This site asks a binder to cover the broad, oily faces of several tryptophans while also accommodating charged neighbours, many of them arginines. It belongs to a transporter from Paracoccaceae, possibly a single domain of it, and the binder is a nanobody. However plausible, the structures and binding effects described here are computed, not measured.

Target sequence: MRRLVPLLIALSCAAPPAGAGAWQRETGRGFVSTTGTLRQGDPDARQELSVYADYGLAPRLTIGADVNERPGIAGHAVLFARLPLSRPGARARLAAEAAFGGHHWRGAWDPMYRLTLSYGRGSTTRSGATGWLALDAAYERRLGMNVPIYKLDATLGLSAPGRLRPILQVETAHIPGQPLIWAVTPGVLIDSRRNATWLIGLERKSAGRDTVGLKIALWRWF

Starting nanobody: QVQLVESGGGSVQAGGSLRLSCAASGKTSGLKLMGWFRQAPGKEREGVAALNEKQLETYYADSVKGRFTVSLDNAKNTVYLQMNSLKPEDTALYYCAAGYGPPFGIDSSDLYAYWGQGTQVTVSA

Here is the predicted structure of the unmutated complex.
């Protein structure tokens, strides 16, 4: 059994930003999220960098990549395929995703896979604002570890007139025999001119001590 | 707070073209989601085409792909639906819709807060 330090770093954003996991990408279109997080009080994850990208390969097939790195400590890189489980125009969207690739501890790579079910829904209020919810449930196996990782992530947001849109991300990871790993990130989405959106959030993460982090992401569609 | 007014409907022979327009007025700042829905007699309303200009996402119903094009003129707050190679089954009342929308799911009517009165399109065989 490998050391438990890789288990402590297993908590990462498994969910695509803003419900991208629940929706099929339009054929020929893509999405990229680049995320950086700086933390105090977490020596095993002071810096974390992530790139998530997907691309609509065919009418009901989205492919992509998910890369995460805690410099000098650990990371993962996977390719994935996603299929919709709901019909176009459905009020509640469902998708299934299978990912395969590797993870590393200080440069020692082992294979991994992840299976994800994604749910997304939005609704408008009488005032015209749209509340929305995304849920992502994942089962992850990191070969070289004897235990599975169960992830459940939620993203909630409000879209309304104006440039600042509130968002809340809740990420959890359960590893059998370990305390629940969680992170809660209230933040804001800020639209920019180049079909890009910034996410700025303040993260509080479980890691044996209370931690605080600054999360910044850039979302781009192409 | 937002008013949507459709125009450009009418009658046309099969194979013909029409261009629908939808002008938005009122508190339009921050509208990101614009789209077209249609309802034929005896049928439920269905999504036809939609776009989110900020996110470069578009949607087209399978029945209209390659024939219909949705576009937006930001300066005029006007969304267009260019309909080419029209078929009798395209006959319906066409509605413009708009919303602030989440960053996903542009084809669901639940995401659209504002709706126009509709414009009739009739395609004869």
């Amino acid at each position: 059994m490998r050391r438990l330090v890789p288990l402590l770093i297993a908590l990462s954003c498994a969910a695509p930003p803003a419900g991208a996991g629940a929706w099929q990408r339009e054929t020929g279109r893509g999405f990229v999220s680049t995320t950086g997080t700086l933390r105090q009080g977490d020596p095993d994850a002071r810096q974390e960098l992530s790139v998530y990208a997907d691309y609509g390969l065919a009418p009901r097939l989205t492919i992509g990549a998910d890369v995460n790195e805690r410099p000098g400590i650990a990371g993962h890189a996977v390719l994935f395929a996603r299929l919709p489980l709901s019909r176009p125009g459905a009020r509640a969207r469902l998708a299934a995703e299978a990912a395969f690739g590797g993870h590393h501890w200080r440069g020692a790579w082992d294979p991994m896979y992840r299976l994800t079910l994604s749910y997304g829904r939005g609704s408008t209020t009488r005032s015209g604002a749209t509340g929305w919810l995304a849920l992502d449930a994942a089962y992850e196996r990191r070969l070289g570890m004897n235990v599975p990782i169960y992830k459940l992530d939620a993203t909630l947001g409000l879209s309304a007139p104006g440039r600042l849109r509130p968002i809340l991300q809740v990420e959890t990871a359960h590893i059998p025999g370990q305390p629940l790993i969680w992170a809660v990130t209230p933040g804001v989405l800020i639209d920019s001119r180049r079909n890009a959106t910034w996410l700025i959030g303040l993260e509080r993460k479980s890691a044996g001590r209370d931690t605080v982090g600054l999360k910044i992401a850039l979302w781009r569609w192409f | 707070q937002v008013q949507l007014v459709e125009s450009g409907g009418g009658s046309v022979q099969a194979g013909g073209s029409l261009r629908l327009s939808c002008a938005a007025s009122g508190k339009t700042s921050g509208l990101k989601l614009m789209g077209w829905f249609r309802q034929a007699p005896g049928k439920e309303r269905e999504g036809v085409a939609a776009l989110n200009e900020k996110q470069l996402e578009t949607y087209y119903a399978d029945s209209v792909k390659g024939r219909f094009t949705v576009s937006l003129d930001n300066a005029k707050n006007t969304v267009y639906l260019q309909m080419n190679s029209l078929k009798p089954e395209d006959t319906a009342l066409y509605y413009c819709a708009a919303g602030y929308g989440p960053p996903f799911g542009i084809d669901s009517s639940d995401l659209y807060a504002y709706w126009g009165q509709g414009t009739q399109v009739t395609v004869s065989a």

Numbering is sequential along each chain and follows no antibody scheme. Every substitution is made in the nanobody and judged against the template, meaning the best design so far.

In trial 1, engagement of the target by the p.Tyr100Phe, p.Phe104Ser variant is predicted to wane. Both positions lie in CDR3. Phe100 keeps the tyrosine's contacts with target Ser159, Ala160 and Pro161 but loses Gly128. Ser104 still meets target Trp23 and adds a hydrogen bond to Arg25, yet gives up Ala18 and Gly19. A small polar group may be poor compensation for the ring. The template stays.

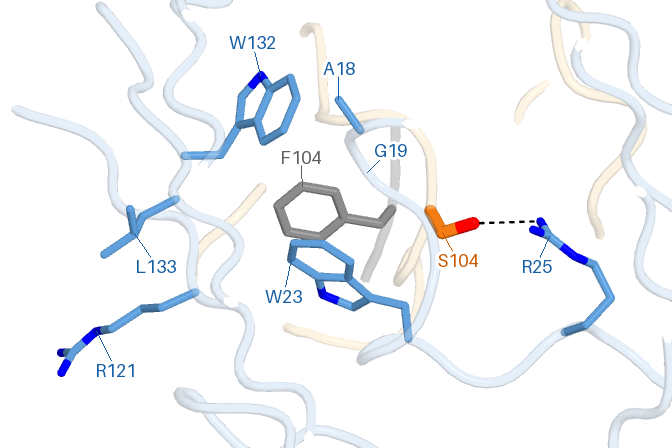
Close-up of p.Phe104Ser, with the old side chain gray, the new one orange, and target residues including Ala18, Gly19, Trp23 and Arg25 blue. These views use one predicted model apiece and draw its polar contacts as dashes; some don't hold up in repeat predictions, and the text doesn't count them.

Trial 2 checks p.Lys32Tyr and p.Lys54Arg in silico, and the pair looks like a wash. In CDR1, Tyr32 gives up a salt bridge to target Asp191 but also removes a positive charge near target Arg165. In CDR2, where Lys54 made little contact, Arg54 pairs with that same aspartate and hydrogen-bonds to the target backbone. Gains and losses may cancel, and neither substitution is kept.

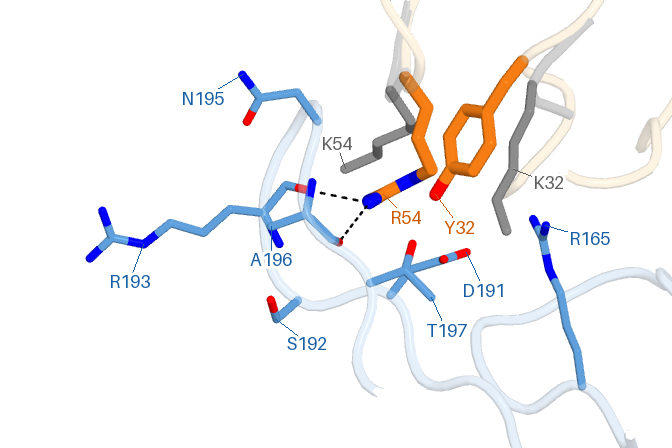
Substitutions p.Lys54Arg and p.Lys32Tyr beside target Arg165, Asp191, Arg193 and Asn195.

Trial 3 combines p.Gln55Thr, p.Tyr100Phe, p.Tyr112His and p.Tyr114Arg, and the expected effect on affinity is severely detrimental. In the template, Gln55 rests on target Trp221, while Tyr100 and Tyr114 meet target Gly128 and Tyr112 is peripheral. The variant cannot be placed reliably, so its contacts offer no explanation, and it is dropped.

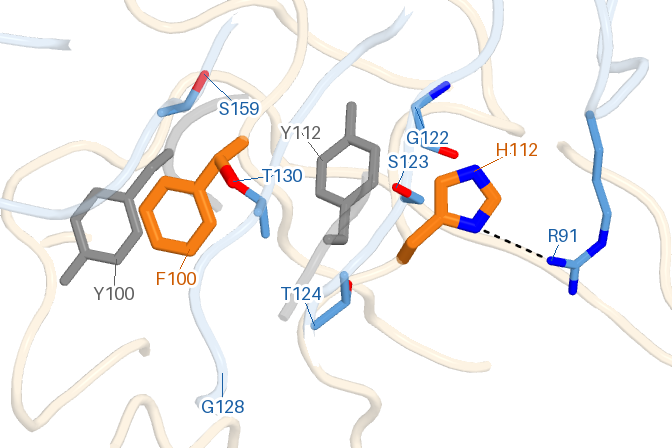
Substitutions p.Tyr100Phe and p.Tyr112His with target Thr124, Gly128 and Ser159.

For p.Phe104Pro with p.Ser108Phe, trial 4, predicted binding is much lower. The nanobody shifts: Pro104 lies against target Trp221, and Phe108, at a formerly marginal position, takes over target Gly19 and Trp23. Binder Gln55 and Leu56 lose contacts. A ring elsewhere in CDR3 apparently cannot stand in for Phe104, and the template is retained.

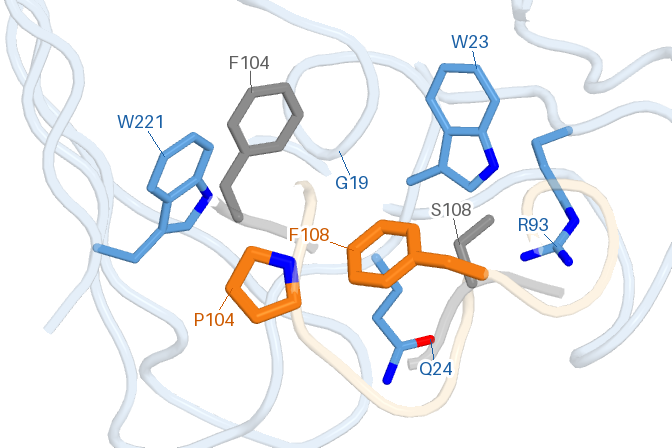
Substitutions p.Phe104Pro and p.Ser108Phe near target Gly19, Trp23 and Trp221, with the old binder laid onto the new pose.

In trial 5, the computed annotation for p.Leu56Gly, p.Thr58Ser, p.Pro102Met and p.Leu111Tyr is affinity-enhancing. Where Pro102 touched only target Trp132, the longer, flexible Met102 also reaches Trp23 and Thr130. Tyr111 keeps the leucine's contact with target Gly122 and adds a hydrogen bond to Trp23. In CDR2, the backbone hydrogen bond from position 56 moves from target Arg29 to Asn195, and Ser58 preserves the bonds to target Glu26. Fuller contact with the tryptophans plausibly outweighs the loss of binder Ala113's packing against target Thr124, though no substitution is tested alone. All four enter the template.

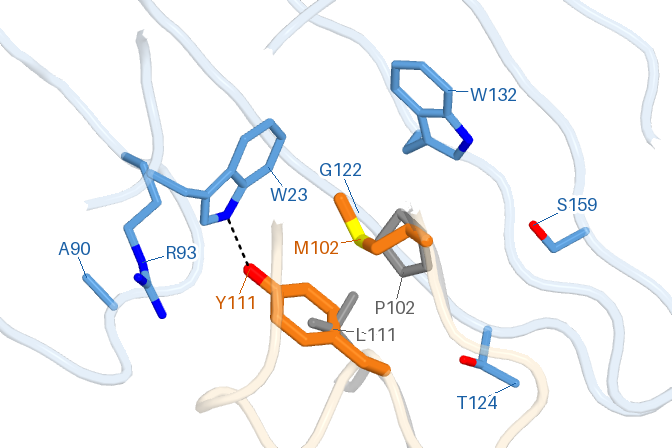
Substitutions p.Pro102Met and p.Leu111Tyr among target Trp23, Gly122 and Trp132.

In trial 6, modelled engagement by the p.Phe104Pro, p.Ser108Asp, p.Tyr111Leu, p.Ala113Asp variant falls sharply. The template's Phe104 now contacts a broad target patch that includes Trp23, Phe31, Trp219 and Trp221, whereas proline reaches only Trp23 and Trp132. Leu111 cannot make the tyrosine's hydrogen bond. Asp108 and Asp113 bond to target Gly122 and Thr130 respectively, but perhaps too weakly to repay stripping water from their charges. The template stands.

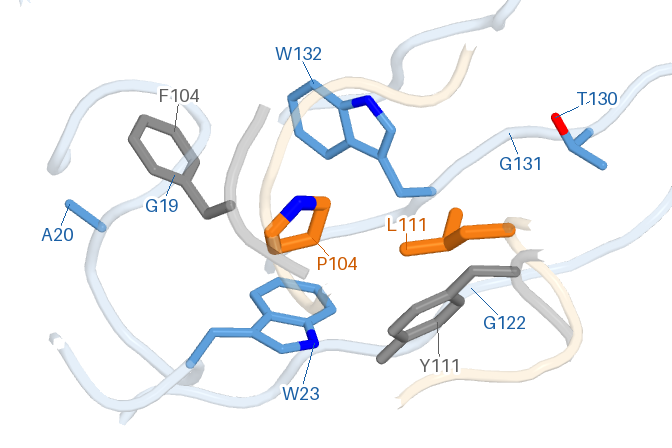
Substitutions p.Phe104Pro and p.Tyr111Leu with target Trp23, Gly122 and Trp132.

Checked in silico in trial 7, p.Lys32Tyr with p.Pro103Phe looks like a major downgrade. Tyr32 replaces the salt bridge to target Asp191 with a hydrogen bond and packing. Pro103 sat against target Trp132 and Trp219, while the bulkier Phe103 meets Trp23 and Trp132. The nanobody moves, and CDR2 loses its backbone bonds to target Asn195. Since Tyr32 was tolerated in trial 2, albeit beside Arg54, suspicion leans toward Phe103. Neither is adopted.

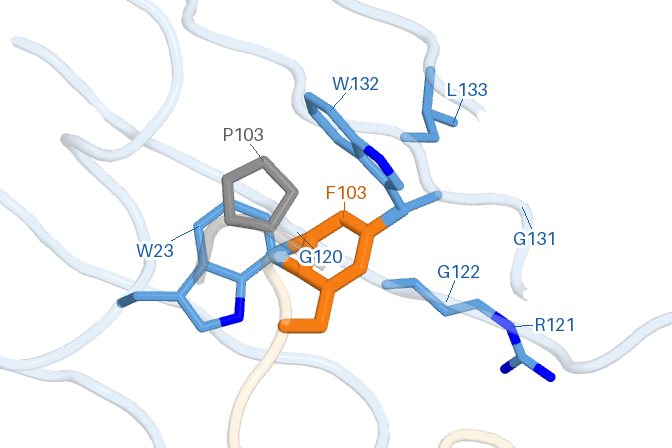
Substitution p.Pro103Phe near target Trp23 and Trp132, with the old binder laid onto the new pose.

In trial 8, the predicted effect of p.Met102Arg and p.Asp107Gln on affinity is strongly detrimental. No dependable bound arrangement emerges. Judging from the template, Arg102 would put a charge where methionine covers tryptophans, and neutral Gln107 would forfeit the salt bridge to target Arg93. Both make CDR3 more positive against an arginine-rich site, and both are discarded.

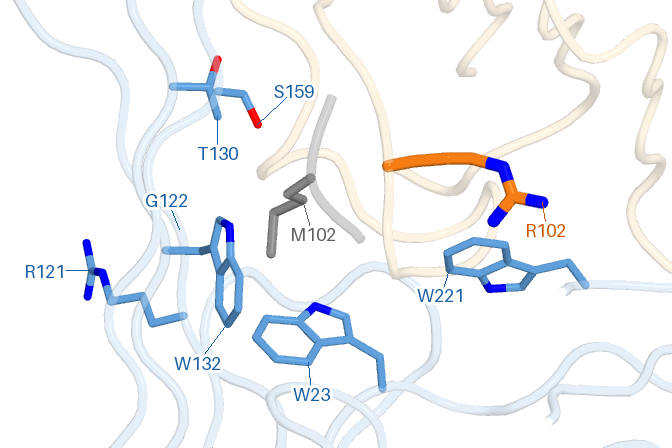
Substitution p.Met102Arg with target Trp23, Thr130 and Trp132.

For p.Lys32Tyr, p.Glu53Leu, p.Lys54Pro and p.Tyr112Phe, trial 9, computed binding is far lower. Binder Glu53 and Tyr112 hardly reach the target, but Lys32 pairs with target Asp191, and Lys54 lies along the adjoining loop, bonding to the backbone of target Arg193 and Asn195. Proline lacks an amide hydrogen and restricts the chain, so it could disrupt this fit, although the variant's placement is too uncertain to tell. The template is unchanged.

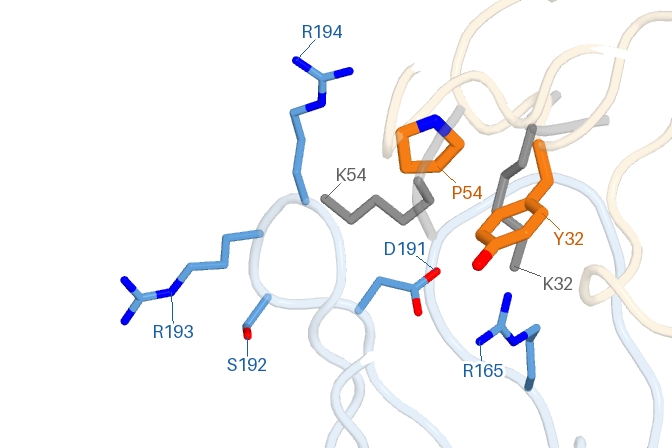
Substitutions p.Lys54Pro and p.Lys32Tyr beside target Arg165, Asp191 and Arg193.

Trial 10 pairs p.Pro103Gln with p.Ser108Arg, and the predicted annotation is strongly affinity-reducing. With no trustworthy complex, the reasons are conjecture. Glutamine replaces a compact nonpolar ring against target Trp132 and Trp219, while arginine adds bulk and charge where Ser108 only grazed target Gly89 and Ala90. The pair is set aside.

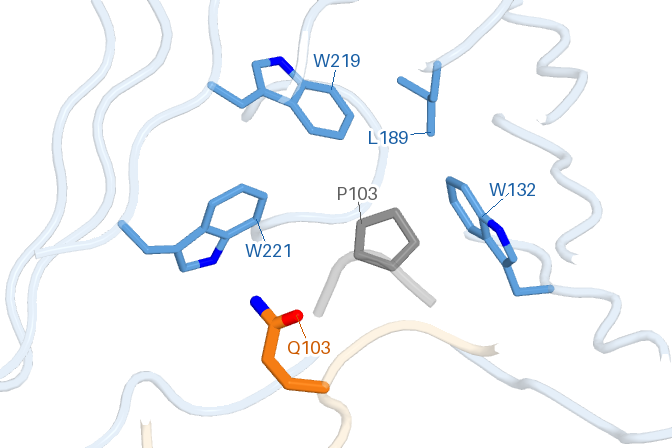
Substitution p.Pro103Gln near target Trp132 and Trp219, with the variant laid onto the earlier design's pose.

In trial 11, engagement by the p.Ser29Gly, p.Ser58Tyr, p.Pro103His, p.Ser108Ile variant is expected to drop steeply. Binder Ser29 and Ser108 are marginal contacts, whereas Ser58 hydrogen-bonds to target Glu26 and Pro103 sits against the tryptophans. The new contacts cannot be resolved, but the loss of Pro103, shared with trials 7 and 10, is a plausible cause. Nothing carries forward.

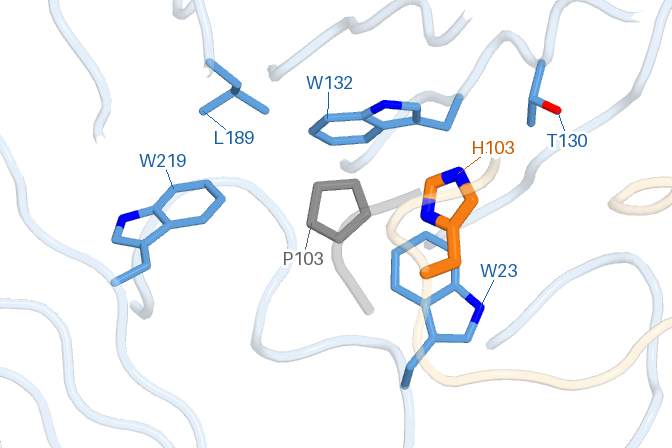
Substitution p.Pro103His near target Trp23, Trp132 and Trp219, with the variant laid onto the earlier design's pose.

Trial 12 checks p.Glu57Gln and p.Ser58His in silico, and this CDR2 pair looks like an upgrade. Gln57 stays against target Trp221 but loses the salt bridge to Arg25. His58 keeps the backbone hydrogen bond to target Glu26 without the serine's additional bond. Binder Tyr59 gains contact with target Pro88, while binder Gly56 loses its bond to target Asn195. These contacts do not readily explain the gain. Both substitutions join the template.

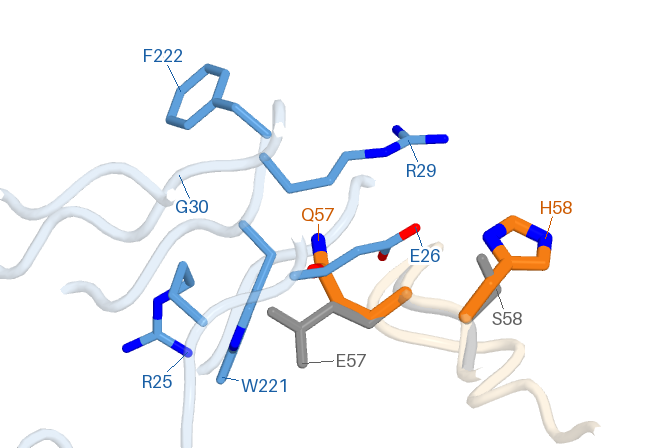
Substitutions p.Glu57Gln and p.Ser58His with target Arg25, Glu26 and Trp221.

In trial 13, the modelled effect of p.Phe104Ile and p.Tyr112Gly on affinity is highly detrimental. The variant finds no convincing placement. Isoleucine is hydrophobic, but its branched shape may not reproduce the flat ring's fit against target Trp23, Phe31 and Trp221. Tyr112 only brushes target Thr124, though glycine there could loosen CDR3. The template remains.

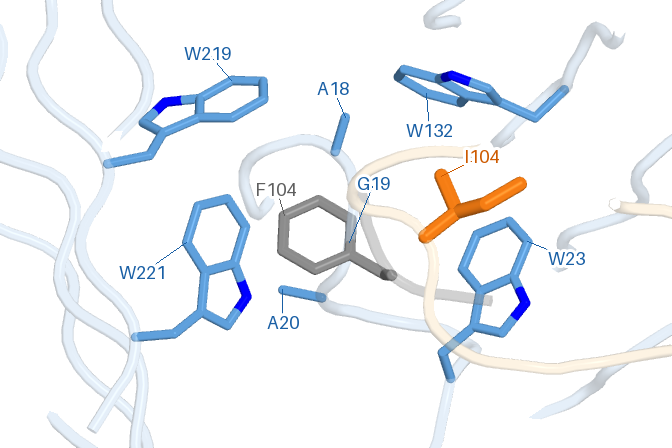
Substitution p.Phe104Ile among target Gly19, Ala20, Trp23 and Trp221.

For p.Lys32Trp, p.Gly105Leu, p.Asp110Trp and p.Tyr114Leu, trial 14, expected binding is much lower. Trp32 and Trp110 lie against target Asp191 and Arg91 respectively but cannot form the former salt bridges, although the backbone bonds to target Thr124 survive. Leu105 gains packing against target Trp23, Leu114 makes no lasting contact, and binder Pro103 leaves target Trp132. Added bulk seems a poor exchange for paired charges, and the variant is dropped.

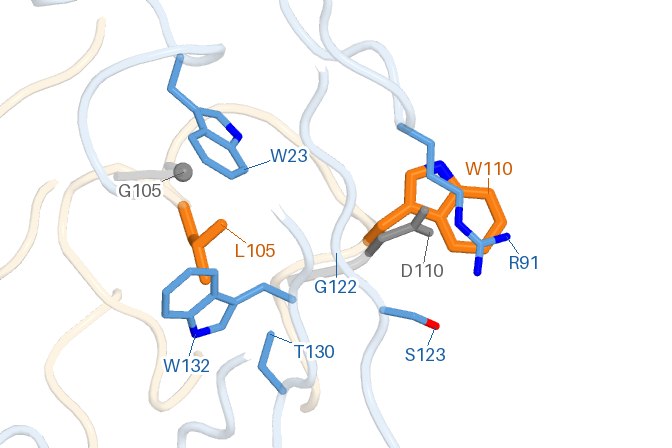
Substitutions p.Asp110Trp and p.Gly105Leu with target Trp23, Arg91 and Trp132.

The best design overall comes from trial 12 and is predicted to bind far better than the start. It carries p.Leu56Gly, p.Glu57Gln, p.Thr58His, p.Pro102Met and p.Leu111Tyr.

Final nanobody: QVQLVESGGGSVQAGGSLRLSCAASGKTSGLKLMGWFRQAPGKEREGVAALNEKQGQHYYADSVKGRFTVSLDNAKNTVYLQMNSLKPEDTALYYCAAGYGMPFGIDSSDYYAYWGQGTQVTVSA

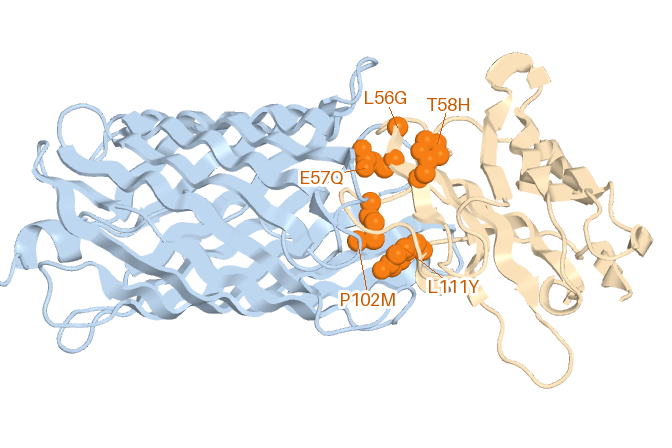
The whole final complex, with the target pale blue, the binder pale orange and side chains that differ from the start shown as orange spheres.

The predictions favor a CDR3 that fits the target's tryptophans by shape: flexible, nonpolar Met102, compact Pro103, aromatic Phe104, and Tyr111 offering a hydrogen bond to target Trp23. Around this core, binder Tyr100 covers target Ser159 to Pro161, and binder Asp107, Asp110 and Lys32 pair with target Arg93, Arg91 and Asp191 respectively. CDR2 appears more adaptable, with Lys54 and Gln55 retained beside the favored Gly56, Gln57 and His58. The predictions argue against replacing Pro103 or Phe104, placing a positive charge at 102, or giving up the CDR3 aspartates. Because substitutions always came in groups, each preference is an inference, best supported at positions 103 and 104, where every replacement accompanied weaker predicted binding.